The starting design is a nanobody (VHH) set against a mostly loop-built surface of a MOSC domain-containing protein from an unclassified Nocardioides. Every structure and binding effect described here is computed, and nothing has been measured.

Target sequence: MPQFAFDIADVVDLGDDHEGITLIGPPIGTSGGLEIGDTLLVPTVEGDHTPCECVGFPLVDLGPERASWVRVSVGGVMLDEVLVGARATRQA

Starting nanobody: QVQLVETGGGLVQPGGSLRLSCTASGFTVDRYAMTWYRQAPGKQRELVAVISSDGKKRNYTDSVRGRFTISRDNTKNMVYLQMNSLKPEDTAVYYCNVYGHDSWGQGTQVTVSS

In silico complex, binder last:
């Protein structure tokens, strides 16, 4: 399997009933698989990458144009720390 | 080679049921979250259900919640979608996949028509 990755287009906080923050973006044609407990290396506005735990796959409604997009929740990073427009990658 | 083969589609009347199966080969599914997508003519592919690798966490879009059930049998390397109370708007080609993977099988056609 190729290593999972996707480009972050949006970041949302789904509120009290959802763990972590949710990263949203279009799928990448060479991406591999992901599972709860995996570590994602999340790009930050400080210019580094933070290792974050995948905690869920919420199927929040993104409208028909984005219905296939990745929606993955992560712990260990704050919403305002995430660098939107950059790539998150699963740590091997 | 990673392969996913979807089966179990067909023509069914509104209110009917179908059970879709997904057989994986070239890898084991037990490490990954698994998904079902669907694509109706002229529309974008839509992610409709996700199941964690151990089968304990499941998520659905609002349009199918309460009617569809995703399940898996890791010992058989298989994933399933039980579809109940089918509606004409469920008409689509259905695809299974590993969460985040962007290589697709042929899918299985589901047609709901009176």
């Amino acid at each position: 399997m190729p290593q999972f990755a996707f480009d972050i287009a949006d970041v949302v906080d789904l509120g009290d009933d959802h763990e972590g923050i949710t990263l949203i973006g279009p799928p990448i044609g060479t991406s591999g698989g992901l599972e709860i407990g995996d570590t994602l290396l999340v790009p930050t506005v400080e210019g580094d990458h933070t290792p974050c735990e995948c905690v869920g796959f919420p199927l929040v409604d993104l409208g028909p144009e984005r219905a296939s997009w990745v929606r993955v929740s992560v712990g260990g990073v704050m919403l305002d720390e995430v660098l939107v427009g950059a790539r998150a990658t699963r740590q091997a | 080679q990673v392969q996913l083969v979807e089966t179990g589609g067909g023509l069914v009347q509104p209110g009917g049921s179908l059970r879709l199966s997904c057989t994986a080969s070239g890898f084991t599914v037990d490490r990954y979250a698994m998904t079902w997508y669907r694509q109706a003519p002229g529309k974008q592919r839509e992610l409709v259900a996700v199941i964690s690798s151990d089968g304990k966490k499941r998520n659905y879009t609002d349009s199918v919640r309460g009617r569809f059930t995703i399940s898996r049998d890791n010992t058989k390397n298989m994933v399933y979608l039980q579809m109940n109370s089918l509606k004409p708007e469920d008409t689509a080609v259905y695809y299974c996949n590993v969460y985040g993977h962007d290589s697709w099988g042929q899918g299985t056609q589901v047609t709901v028509s009176s």

Residues are numbered sequentially along each chain, not by an antibody scheme. The binder's A33 (CDR1) and Y99 (CDR3) form backbone hydrogen bonds with target L34 and rest against target F57. CDR2 covers target E35, I36, F57 and L59, while CDR3 also reaches target M1, G29, S31 and G32. Framework residues meet target A67 and S68. Each round mutates the incumbent, the best design so far.

## Round 1: positions 99 and 100

What do Y99->D and G100->T do in CDR3?

Prediction: Computed binding goes down sharply. The variant cannot be placed reliably on the target. In the incumbent, Y99 lies against target L34 and F57 and hydrogen-bonds to the backbone of target R71. A short, charged aspartate probably suits that greasy patch poorly, though the threonine may also contribute.

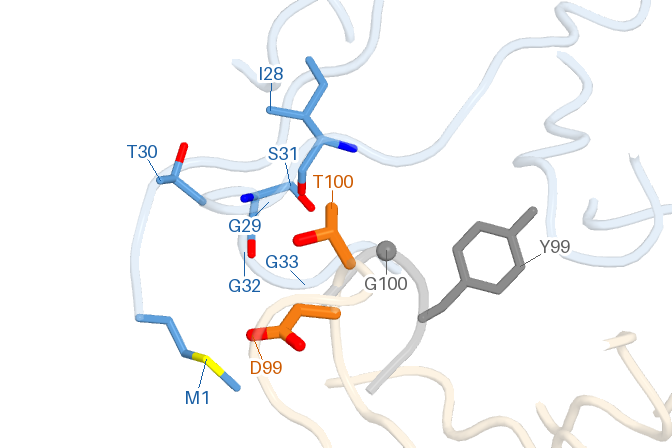
Y99->D and G100->T, overlaid on the earlier pose near target M1 and I28 to G33, with old side chains gray, new ones orange and target residues blue. Only one of the repeated predictions is pictured each time, with dashes for its possible hydrogen bonds; the text goes by what most predictions agree on, which may be fewer bonds.

## Round 2: positions 31 and 33

How does CDR1 respond to R31->K with A33->G?

Prediction: The pair is expected to reduce affinity greatly. No dependable pose emerges. Lysine keeps the charge behind R31's salt bridge to target D38 but changes its geometry, while glycine removes the methyl group that touches target E35 and F57. Either could matter.

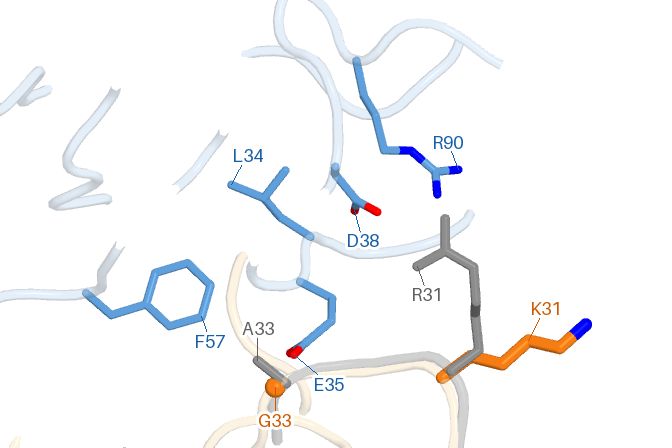
R31->K and A33->G beside target L34, E35, D38, F57 and R90.

## Round 3: positions 33 and 100

What if two small residues grow, through A33->V and G100->A?

Prediction: This variant is predicted to bind far more weakly. Its position is uncertain. Binder A33 sits close enough to pair with the backbone of target L34, and G100 grazes target F4 and G32, so added bulk may crowd either spot.

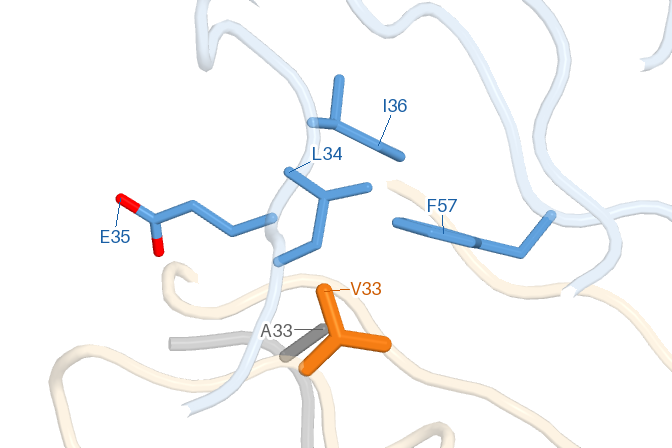
A33->V among target L34, E35, I36 and F57.

## Round 4: positions 99 and 100

What follows from Y99->F together with G100->A?

Prediction: Computed binding falls steeply. There is no trustworthy pose to inspect. Phenylalanine lacks the hydroxyl that can bond to the backbone of target R71, and alanine restricts the turns available to CDR3. The two effects cannot be separated here.

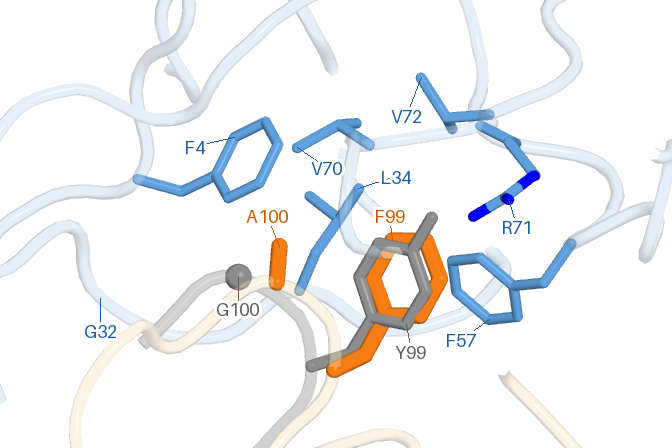
Y99->F and G100->A with target F4, G32, L34, F57 and R71.

## Round 5: positions 50 and 99

How does the design fare with V50->F and Y99->F?

Prediction: Much weaker binding is expected. The variant finds no settled placement. Binder V50 already touches target F57 and L59, so a large ring may not fit there, and position 99 again loses its hydroxyl.

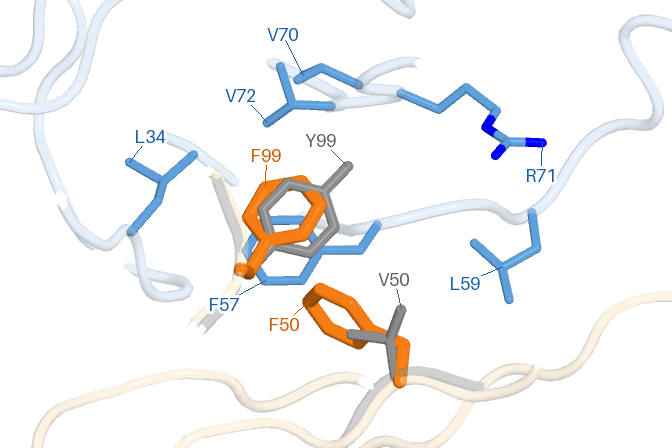
V50->F and Y99->F, overlaid on the earlier pose, with target L34, F57, L59 and R71.

## Round 6: positions 33 and 100

What is the effect of A33->H plus G100->M?

Prediction: These mutations are expected to reduce affinity severely. Again the pose is unreliable. Both put sizeable side chains where the binder runs close to target G32 through E35, plausibly keeping the backbones apart.

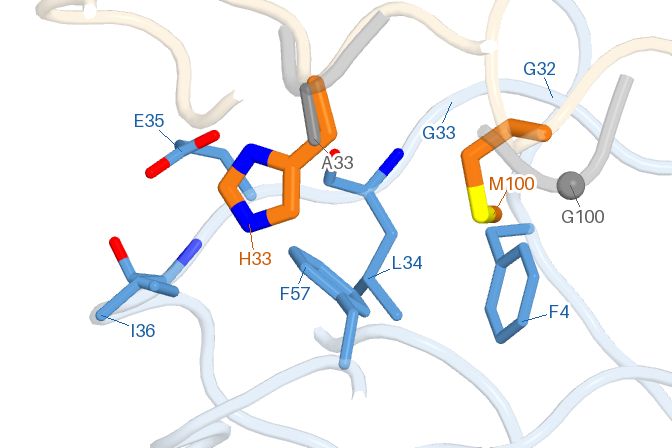
A33->H and G100->M, overlaid on the earlier pose, near target F4, G32 to I36 and F57.

## Round 7: positions 32 and 100

Where do Y32->L and G100->P take the design?

Prediction: Computed binding goes down. Binder L32 keeps the tyrosine's contact with target G33 but loses target M1, while P100 gains contact with target F4 and V70. Elsewhere, binder V2 and F27 also leave M1, and R31 loses its salt bridge. These losses seem to outweigh the new contacts.

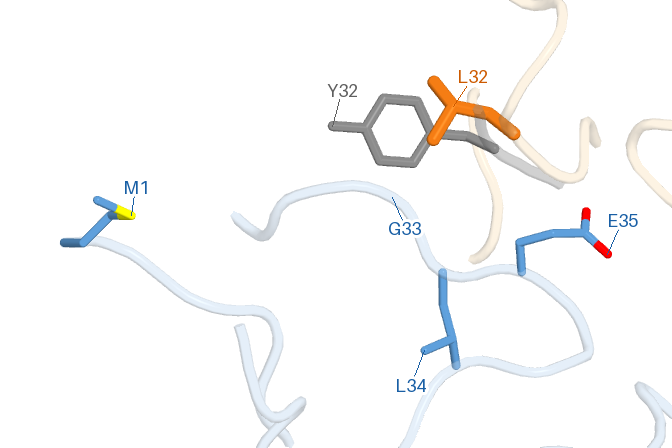
Y32->L beside target M1, G33, L34 and E35.

## Round 8: position 33

What does A33->V do on its own?

Prediction: The nanobody is predicted to bind much more weakly. This single mutation is enough to leave it without a credible pose. The likely reason is that a branched side chain cannot fit against target E35 and F57 while the backbone stays paired with target L34.

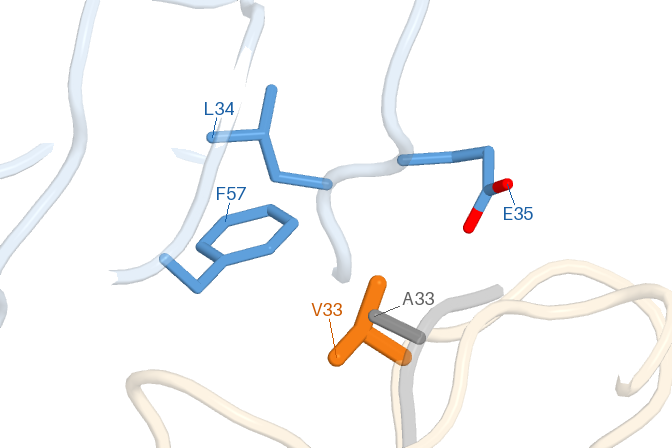
A33->V next to target L34, E35 and F57.

## Round 9: positions 31 and 57

What comes of R31->S combined with K57->H?

Prediction: The combination is expected to reduce affinity, so the starting design remains the incumbent. Binder S31 only brushes target E35. It avoids the like charge of target R90 but gives up the salt bridge to target D38, perhaps a poor trade. Binder H57 touches target I36, as the lysine does.

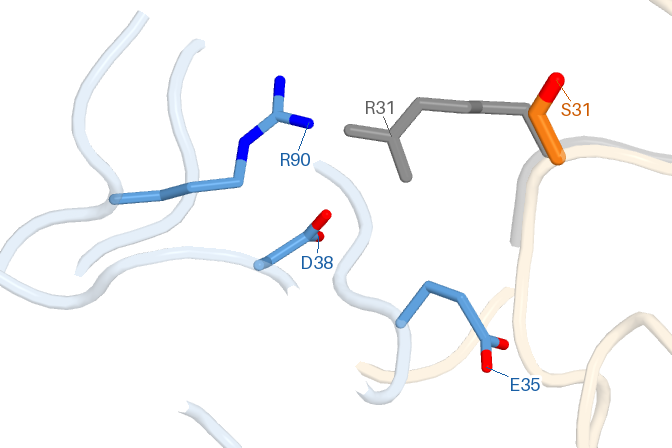
R31->S with target E35, D38 and R90.

## Round 10: positions 57 and 101

What happens with two new tyrosines, K57->Y and H101->Y?

Prediction: Computed binding goes up, and both mutations enter the incumbent. Binder Y57 keeps the contact with target I36, extends over target G56 and F57, and hydrogen-bonds to the latter's backbone. Binder Y101 rests on target M1 and G32 without the histidine's hydrogen bonds. Broader aromatic contact may explain the gain, which comes despite the loss of R31's salt bridge, but neither tyrosine is tested alone.

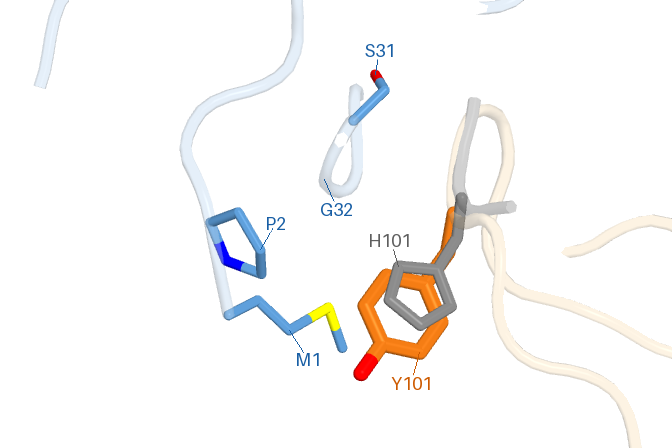
H101->Y near target M1, P2, S31 and G32.

## Round 11: positions 59 and 99

How does the new incumbent take N59->V and Y99->S?

Prediction: A large drop in affinity is expected. No reliable arrangement is found. Valine cannot make N59's side-chain hydrogen bond to the backbone of target F57, and serine is probably too small to replace Y99 against target F4, L34 and F57.

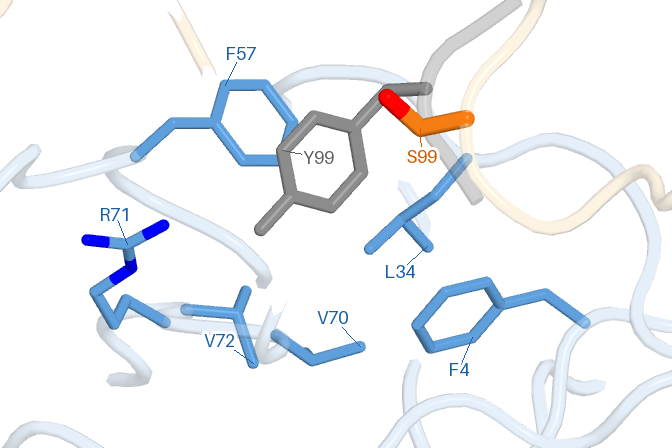
Y99->S, overlaid on the earlier pose, amid target F4, L34, F57 and R71.

## Round 12: positions 33 and 52

What results when A33->V is paired with S52->Y?

Prediction: The variant is predicted to bind far more weakly. Its placement is unresolved. Valine at 33 has that effect alone in round 8, so little can be inferred about a ring replacing binder S52 beside target I36.

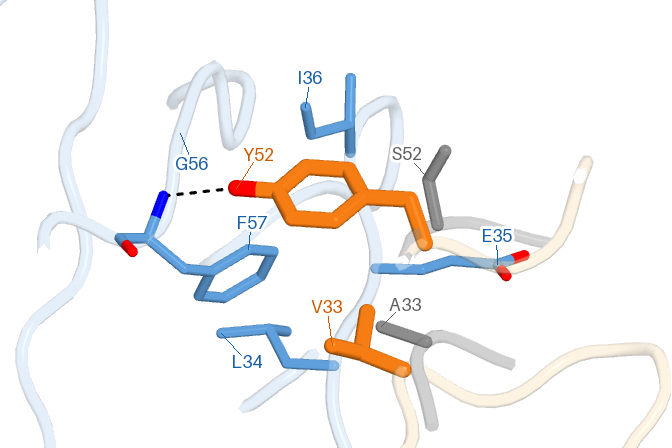
A33->V and S52->Y with target L34, E35, I36, G56 and F57.

## Round 13: positions 58 and 59

What do R58->K and N59->A change in CDR2?

Prediction: They are expected to enhance affinity, and both are carried forward. Binder A59 exchanges a hydrogen bond to the backbone of target F57 for contact with target L59, which binder V50 and T61 now touch again. A small nonpolar residue may let this face settle around the leucine. Position 58 has no lasting target contact before or after, though an indirect contribution is possible.

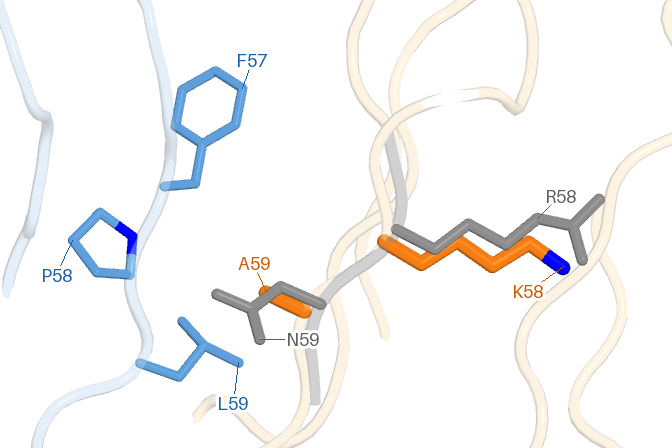
R58->K and N59->A near target F57, P58 and L59.

## Round 14: positions 52 and 57

How do S52->V and Y57->F affect binding?

Prediction: Computed binding drops a long way. Binder V52 makes fuller contact than serine, reaching target I36 and F57. The ring at binder position 57, however, loses its hydrogen bond and only skims target F57. The hydroxyl may hold that ring in place, or the valine may displace it.

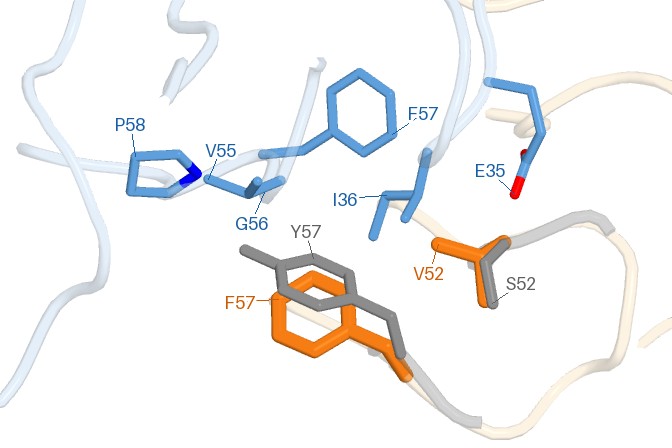
S52->V and Y57->F beside target E35, I36, G56 and F57.

## Round 15: positions 57 and 99

What if Y57->P accompanies Y99->F?

Prediction: Affinity is expected to fall greatly. Binder P57 retains none of the tyrosine's contacts. Binder F99 stays against target F4, L34 and F57 and adds target V70, but loses the hydrogen bond to target R71. Lost CDR2 contact and the missing hydroxyl could both contribute.

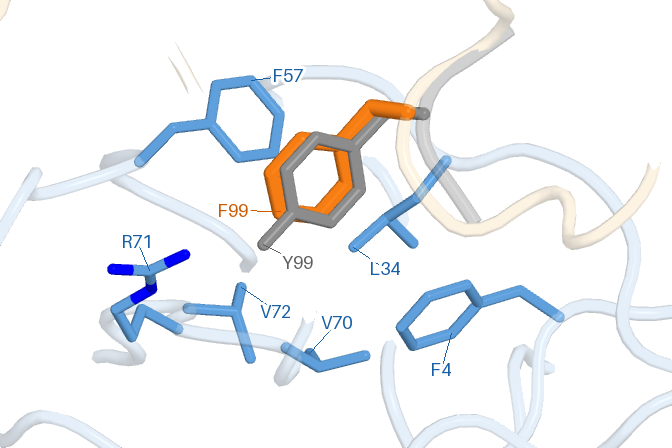
Y99->F among target F4, L34, F57, V70 and R71.

## Round 16: positions 59 and 101

What does restoring two starting residues, by A59->N and Y101->H, do?

Prediction: This design is predicted to bind much more weakly. Binder N59 regains its hydrogen bond to target F57, but H101 leaves target M1 and P2 and hardly meets target S31 and G32. Binder E46, T61 and Y99 also lose contacts. This suggests that A59, Y101 or both matter to the incumbent.

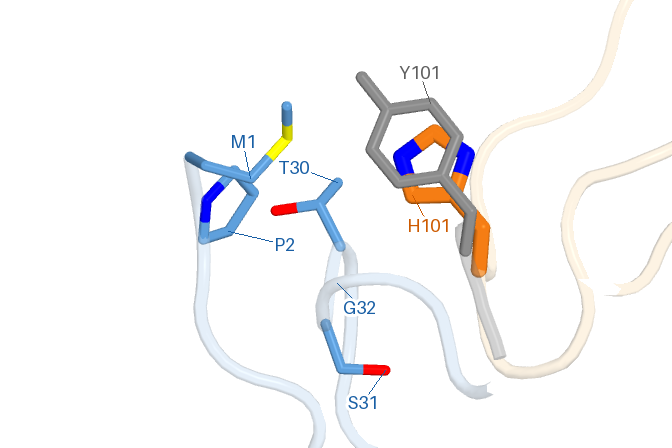
Y101->H with target M1, P2, S31 and G32.

## Round 17: positions 52 and 102

How do S52->H and D102->N play out?

Prediction: Computed binding goes down markedly. Yet binder H52 adds a hydrogen bond to target E35, and N102 touches target I28 as well as G29. Binder Y57 loses target G56 and Y99 loses target F4, hinting at a shifted fit, but the contacts do not clearly explain so large a fall.

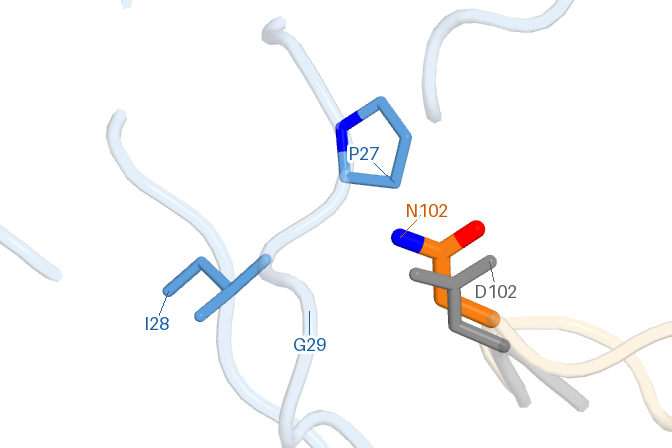
D102->N near target P27, I28 and G29.

## Round 18: position 102

What does D102->G do by itself?

Prediction: The variant is predicted to bind more tightly and becomes the incumbent. Where aspartate leans on target G29, glycine forms a backbone hydrogen bond with target S31. Binder V98 and Y101 gain contact with target G33 and G32 respectively, and Q44 reaches target E65, although Y99 loses its packing against target L34. Removing the side chain probably lets CDR3 lie closer to this glycine-rich loop.

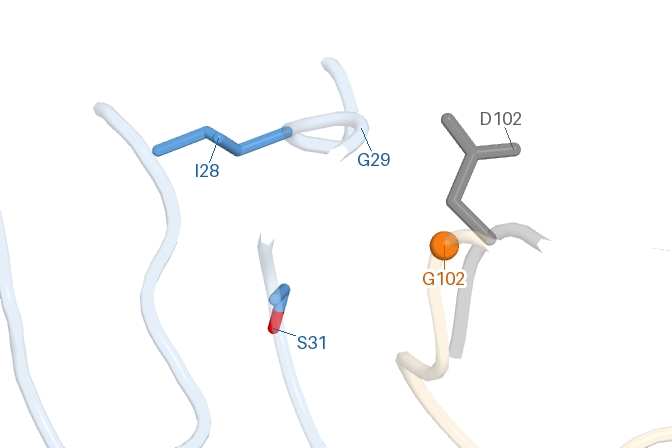
D102->G beside target I28, G29 and S31.

## The resulting design

The best design overall carries K57->Y, R58->K, N59->A, H101->Y and D102->G. It is predicted to bind far more tightly than the start, and its interface is modelled with confidence.

Final sequence: QVQLVETGGGLVQPGGSLRLSCTASGFTVDRYAMTWYRQAPGKQRELVAVISSDGKYKAYTDSVRGRFTISRDNTKNMVYLQMNSLKPEDTAVYYCNVYGYGSWGQGTQVTVSS

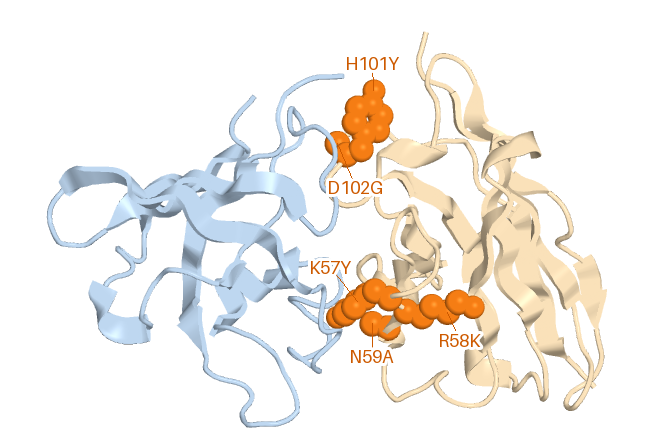
The whole final complex, with the target pale blue, the binder pale orange and side chains that differ from the start shown as orange spheres.

## What does this target want from a binder?

The predictions favor close backbone pairing with target S31, G32 and L34, supplied by binder positions 33, 99, 101 and 102. The clearest evidence, from single mutations, supports small residues here: alanine over valine at 33, and glycine over aspartate at 102.

Around that pairing, they favor tyrosines. Binder Y57 covers target I36, G56 and F57, Y99 meets target F4 and F57, and both hydrogen-bond to the target backbone. Binder Y101 joins F27 and Y32 around target M1. Compact nonpolar residues at binder positions 50 and 59 appear to suit target L59, alongside framework L47. These preferences rest on paired mutations and are less certain.

The predictions argue against replacing binder A33 or Y99, removing Y57, or enlarging S52 or G100. Every variant that does so has lower computed binding, though nearly all carry a second mutation. An extra hydrogen bond or contact is not enough to justify a mutation when others loosen around it.